The binder, a nanobody, covers a patch of a bacterial flavin reductase where tryptophans and other nonpolar side chains lie among arginines, lysines and aspartates. All structures and effects on binding described here are computed, not measured.

Target sequence: MKRTPITFSQLKAQPFEIFNTGWFILSAGDFAKGEYNGMTISWGSFGTLWGKPFAMVVVRPQRHTLPFLDNGDSFTLSAFGPEHKDALKFFGSKSGAQFDKFKETGLIAEAAQSVAAPAIAEAELVIECRKTYADWMKPECFIDTKAIADWYPAKDFHKIVFGEVTAVSAVEKYWK

Starting nanobody: EVQLVESGGGLVQAGGSLRLSCVASGIDIDGLYMAWYRQPPGNERDWVATIDIDFPQYADSVKGRFTVSRDNAKNTLYLQMNSLEPEDTATYYCWDGFDQIWGQGTLVTVSS

Modelled complex:
């Protein structure tokens, strides 16, 4: 089944399930220049901010995708059917510093509709984002300080990155 | 009722290896943020390793010697411990970040 461009308002997805169970590949960089990277994520959010649809993602400092996310103006989120779960596990467990993850999994990076970061051809849903705000989670800003011990014992606090949704493409189950 | 049950602890000589298991029931662990902790005798619980999806992180004291992994078909988290030292003697606990629950622990004793 091939993705069709849709408006963000047509998108039908259960955000807790699609993140936590379905996962996304977060991709960043510049496809046209061949300078891009991706990683699987299960934490993030969708919503409305500054009158626009947004996606928010979090990335730990050790992930090789982070420099590509920092240096570029955009990112994409790609969701897949269950037949690609092994590829998602590879993107989640391996460093792009040591592996060409697209080559190793056979997933095909392609030009996105609206941003420099790549889309992924096999994805059932692609959400394209222009970065709007980013900052590191800071230990002094935690109100629930137990979360530091639970989620950051290595002191590897996430970078929070917001992006305005600029394009969406999806197979029918995400809009009908 | 989510439950975590650790096993595989025991007595081992320095330089030896052990593999700990944490079997989960009541929840699917695939992709779940999980961790291993240890409590040395008379001390507080110390972080050992985490796994986020399948991306691992390790405490400096165990890096290069311990490996965390999971087998989703068996719903089991593993800790492979190599080159064990007497300082690794502790009760080892599995932790589920989603439900924020602990297992009951498995004792590892490393003798000289």
């Amino acid at each position: 089944m091939k993705r069709t461009p849709i408006t963000f308002s047509q998108l039908k997805a259960q955000p807790f399930e699609i993140f936590n169970t379905g996962w996304f590949i977060l991709s960043a960089g510049d496809f046209a220049k061949g300078e891009y990277n991706g990683m699987t994520i299960s934490w993030g959010s969708f919503g409305t901010l500054w009158g626009k649809p947004f996606a928010m993602v979090v990335v730990r400092p050790q992930r090789h995708t982070l420099p590509f996310l920092d240096n570029g103006d955009s990112f994409t989120l790609s969701a897949f059917g269950p037949e690609h779960k092994d590829a998602l596990k590879f993107f989640g467990s391996k460093s792009g510093a040591q592996f060409d993850k697209f080559k190793e999994t056979g997933l095909i990076a392609e030009a996105a509709q609206s941003v420099a970061a790549p889309a992924i051809a096999e994805a059932e849903l692609v959400i394209e984002c222009r970065k709007t705000y980013a900052d590191w989670m800071k230990p002094e800003c935690f109100i629930d300080t137990k979360a530091i011990a639970d989620w950051y014992p290595a002191k590897d606090f996430h970078k929070i990155v917001f992006g305005e949704v600029t394009a969406v493409s999806a197979v029918e189950k995400y809009w009908k | 009722e989510v439950q975590l049950v650790e096993s595989g602890g025991g007595l081992v000589q320095a330089g030896g290896s052990l593999r700990l298991s944490c079997v989960a029931s009541g929840i699917d662990i695939d992709g779940l943020y999980m961790a291993w902790y240890r409590q040395p005798p008379g001390n507080e619980r110390d972080w050992v390793a985490t796994i986020d999806i399948d991306f691992p992180q390790y405490a400096d004291s165990v890096k290069g010697r311990f490996t965390v992994s999971r087998d989703n078909a068996k719903n089991t988290l593993y800790l492979q411990m190599n080159s064990l030292e007497p300082e690794d003697t502790a009760t080892y606990y599995c932790w589920d970040g989603f439900d924020q629950i602990w297992g009951q622990g498995t004792l590892v004793t490393v003798s000289s």

Residues are numbered sequentially along each chain, not by an antibody scheme. Every change is in the binder, and each mutant is compared with the parent sequence, the best design so far.

Problem: Binder I53, in CDR2, packs against target W23, T40, I41 and S42. What does I53->V do?

Solution: It is predicted to destabilize the complex greatly, and no reliable pose emerges. Valine is one carbon shorter, and the starting design may depend on isoleucine's reach into this patch.

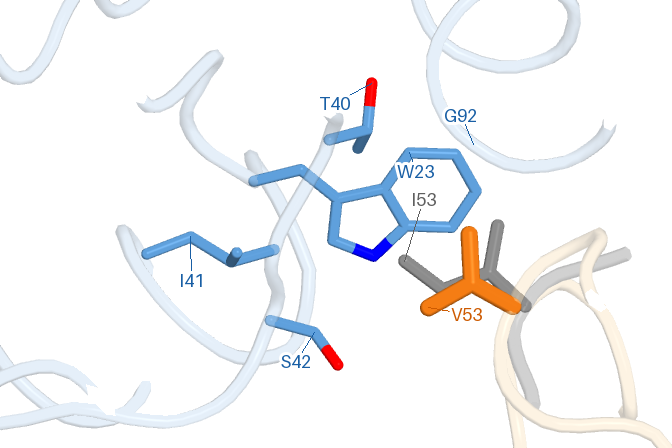
I53->V, overlaid on the earlier pose near target W23, T40, I41 and S42, with the old side chain gray, the new one orange and target residues blue. The close-ups each come from a single predicted structure, whose polar contacts are dashed; the text goes by what most predictions agree on, which may be fewer bonds.

Problem: Binder G31, in CDR1, grazes target W23. How does G31->N fare?

Solution: Predicted binding is sharply reduced. The binder cannot be placed with confidence, so no contacts explain the loss; a polar amide may suit this spot poorly.

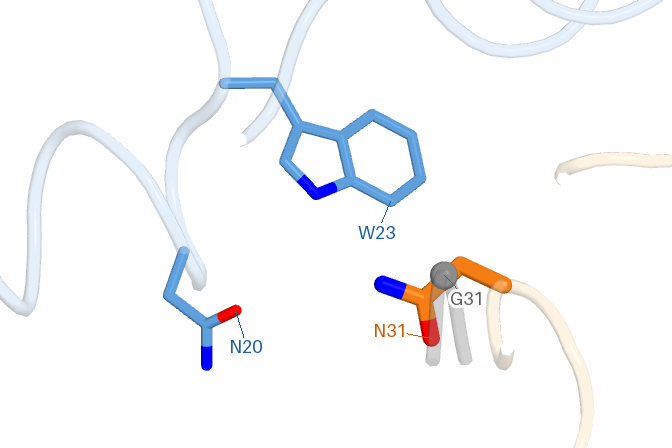
G31->N near target N20 and W23.

Problem: Binder Q57, in CDR2, hydrogen-bonds to target Q62 and packs against it. What follows from Q57->L?

Solution: Predicted binding is essentially unchanged, and the parent sequence stays. Leucine only brushes target R60, Q62 and D156. New hydrogen bonds from binder Q100 to target K146 and D150 may offset the lost one.

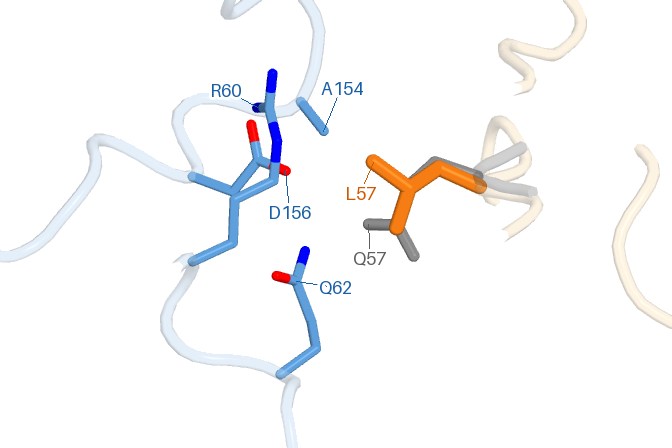
Q57->L near target R60, Q62 and D156.

Problem: Binder Y33, in CDR1, rests on target W43 and W151 and hydrogen-bonds to the W151 backbone. What is the effect of Y33->W?

Solution: This mutant is predicted to bind worse. Tryptophan keeps both aromatic partners and adds target R60, but the hydrogen bond goes, as does binder Q57's packing on target Q62. In this setting, the larger ring apparently does not repay those losses.

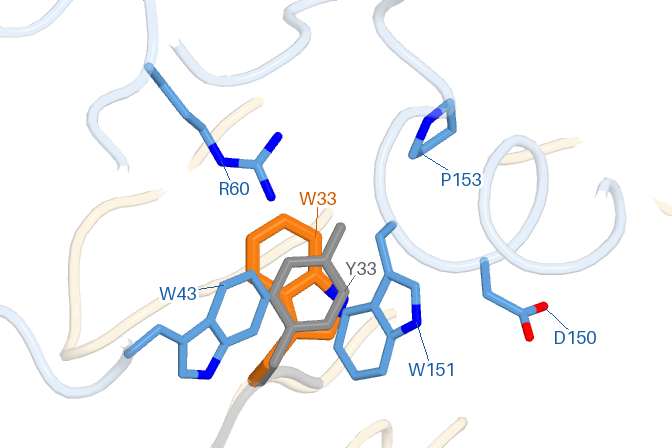
Y33->W near target W43, R60 and W151.

Problem: Binder F98, in CDR3, makes only glancing contact with target N20 and W151. What does F98->Q do?

Solution: It is predicted to stabilize the complex, and the mutant becomes the parent sequence. Glutamine touches the same residues just as lightly, so contacts do not explain the gain. A polar side chain may suit a position with so little to pack against.

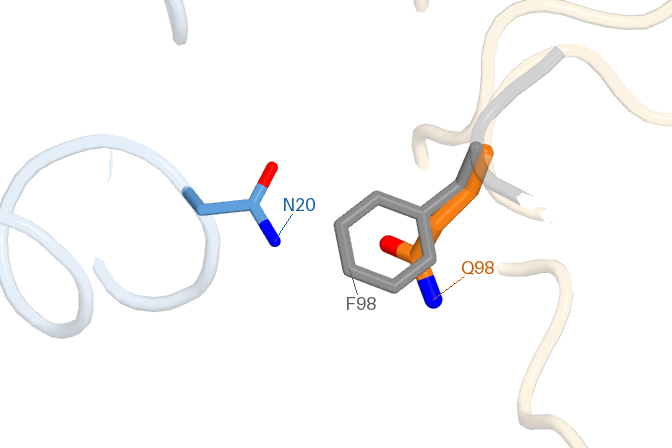
F98->Q near target N20.

Problem: Binder G97, also in CDR3, lightly touches target W151. How does G97->A fare?

Solution: The change is computed to be favorable and is carried forward. Alanine packs against W151, while binder W95 loses that contact and binder Q100 gains a hydrogen bond to target K146. The added methyl probably gives the indole ring a small nonpolar partner, and may also stiffen the loop.

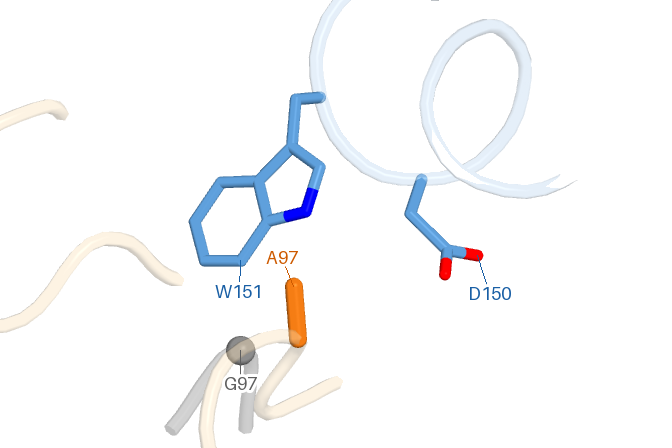
G97->A near target D150 and W151.

Problem: With Q98 and A97 in place, binder I53 lies against target W23, T40 and I41. What does I53->V do here?

Solution: Predicted binding is about the same, so the change is not kept. The pose shifts, putting valine on target G92 and S93, and binder D28 takes over the salt bridge to target K89 from D30. The altered CDR3 may let the binder settle elsewhere and so tolerate a change that was costly before.

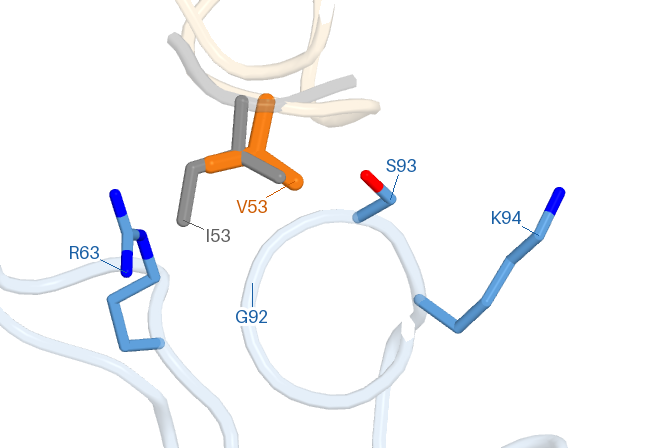
I53->V near target G92 and S93, with the old binder overlaid on the new pose.

Problem: Binder Y33 now packs on target W151 and still hydrogen-bonds to its backbone. What follows from Y33->M?

Solution: The mutant is predicted to bind worse. Methionine keeps the packing but loses the hydrogen bond, and its flexible chain is probably a poor substitute for a broad ring.

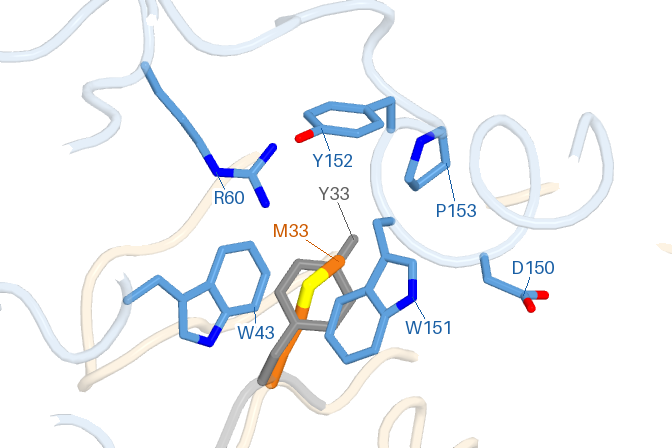
Y33->M near target W43, R60 and W151.

Problem: Binder Y33 has those same contacts with target W151. How does Y33->W fare in this parent sequence?

Solution: This time predicted binding is roughly unchanged, and tyrosine stays. Tryptophan spreads across target W43, D150, W151 and P153, and binder A97 gains contact with D150. The wider packing may now balance the missing hydrogen bond.

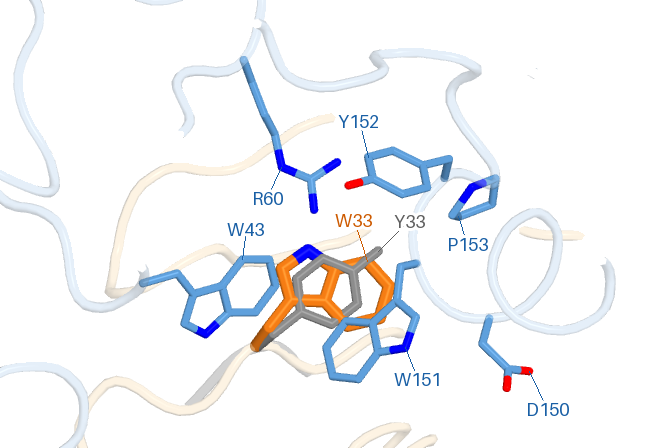
Y33->W near target W43, D150, W151 and P153.

Problem: Binder Q57 still packs against target Q62 and hydrogen-bonds to it. What does Q57->L do in this background?

Solution: It is computed to be about neutral and is not adopted. Leucine packs on Q62 without the hydrogen bond, suggesting that this bond contributes little.

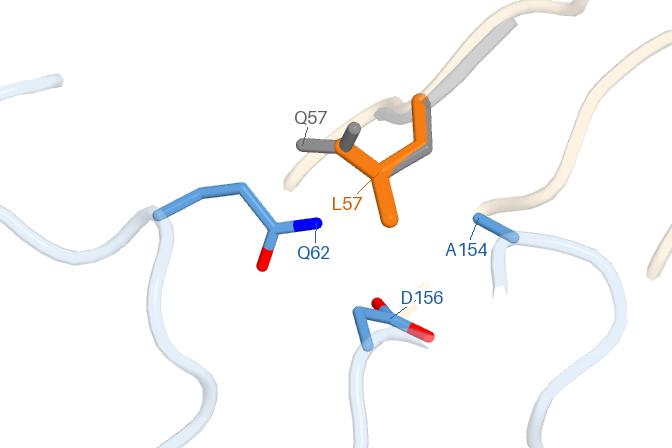
Q57->L near target Q62, A154 and D156.

Problem: Binder G31 remains in faint contact with target W23. What is the effect of G31->V?

Solution: Predicted binding hardly moves, and glycine stays. In a shifted pose, valine packs on target W23, K89 and G92, while binder I53 leaves target W23 and T40. The binder seems to make room for the side chain by trading one set of contacts for another.

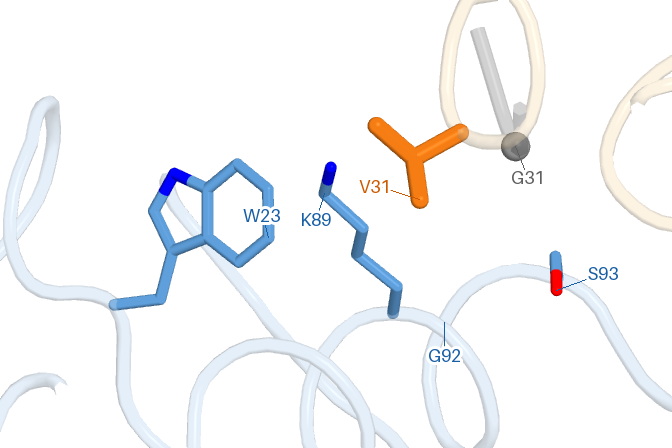
G31->V near target W23, K89 and G92, with the old binder overlaid on the new pose.

Problem: Binder Y33 offers target W151 both a ring and a hydrogen bond. What follows from Y33->G?

Solution: The change is computed to be unfavorable. Glycine scarcely reaches W151, and new salt bridges from binder D54 to target R60 and R63 do not make up for it. Together with the methionine result, this suggests that the position needs an aromatic ring.

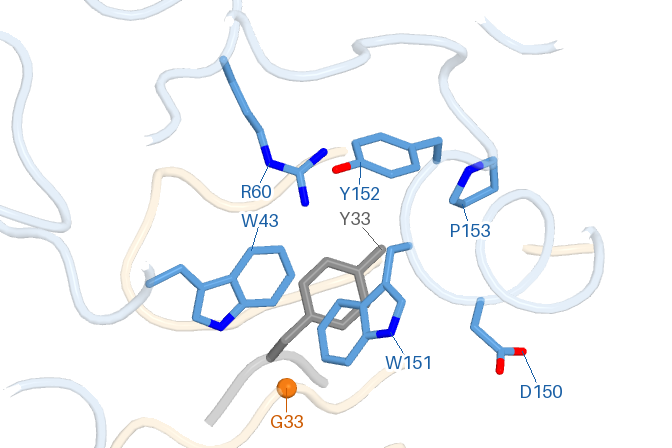
Y33->G near target R60 and W151.

Problem: In CDR2, binder F55 packs on target R63 and S93, while binder Q57 packs on and hydrogen-bonds to target Q62. What does F55->V/Q57->L do?

Solution: The pair is predicted to stabilize the complex, giving a new parent sequence. The pose shifts: V55 packs on target Q62, and L57 on target A154 and D156. Binder Y33 leaves target W151 for R60, P153 and D156, and binder D30 swaps its salt bridge from target K89 to K94. Compact nonpolar side chains may fit these target loops more closely. Q57->L alone was neutral, but F55->V is untested alone, so the gain could come from valine or from the combination.

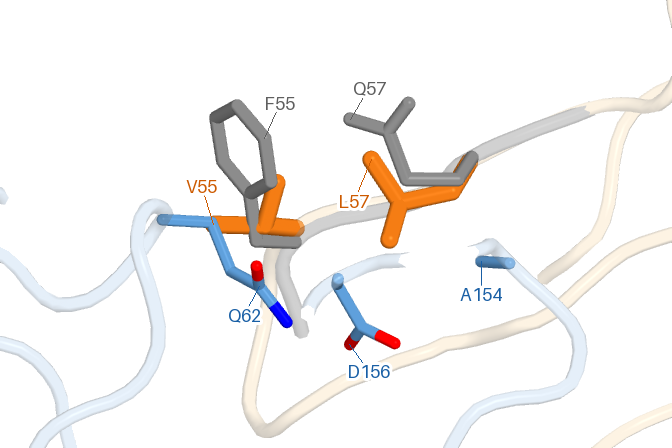
F55->V/Q57->L near target Q62, A154 and D156, with the old binder overlaid on the new pose.

Problem: Binder G31 now skims target G92 and S93. Binder D52, in CDR2, packs on and hydrogen-bonds to target Q62 and forms a salt bridge with R63, though it lies near the like-charged D156. How does G31->Y/D52->V fare?

Solution: Predicted binding is reduced. Tyrosine packs on target W23 and K89, and valine on Q62. D52's polar bonds vanish, along with binder D30's salt bridge to target K94 and binder Y33's hydrogen bond to target D156. These losses plausibly outweigh relief of the charge repulsion, but neither change can be blamed individually.

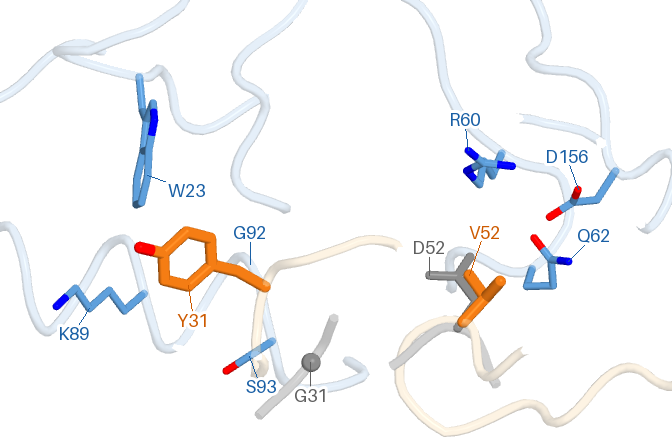
G31->Y/D52->V near target W23, Q62, K89 and R63's neighbor R60.

Problem: Binder L57 sits against target A154 and D156. What is the effect of L57->F?

Solution: The mutant is predicted to bind far worse. Phenylalanine packs on target Q62 and A154 and no longer on D156. Its rigid ring may be too bulky for a spot that accepts leucine or glutamine, though the contacts alone hardly explain so large a loss.

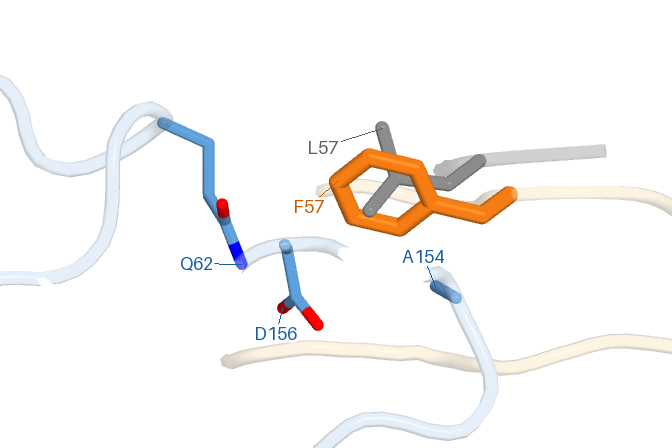
L57->F near target Q62, A154 and D156.

The best design overall carries F55->V/Q57->L/G97->A/F98->Q. It is predicted to bind far better than the starting nanobody, and its interface is modelled with confidence.

Final sequence: EVQLVESGGGLVQAGGSLRLSCVASGIDIDGLYMAWYRQPPGNERDWVATIDIDVPLYADSVKGRFTVSRDNAKNTLYLQMNSLEPEDTATYYCWDAQDQIWGQGTLVTVSS

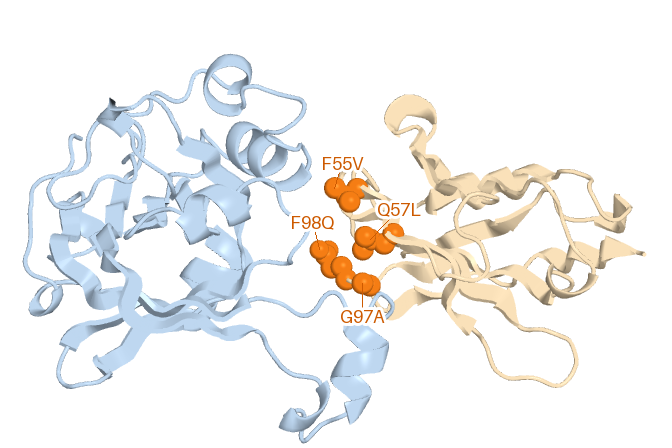
The whole final complex, with the target pale blue, the binder pale orange and side chains that differ from the start as orange spheres.

On this target, the predictions favor nonpolar packing along the stretch from D150 to D156, supported by polar bonds nearby. Binder A97 meets target W151, while binder W47 and W95 cover target D150, P153 and A154, and binder Q100 hydrogen-bonds to the D150 backbone. Binder position 33 does best with an aromatic ring, tyrosine being the most dependable, and the lightly engaged position 98 prefers glutamine to phenylalanine.

In CDR2, the predictions favor the aliphatic pair V55 and L57 against target Q62, A154 and D156, with I53 retained against target R63 and K94. Binder aspartates D30 and D52 supply salt bridges to target K94 and R63 and appear worth keeping. The computed results argue against phenylalanine at binder position 57, methionine or glycine at 33, asparagine at 31, and tyrosine at 31 combined with valine at 52.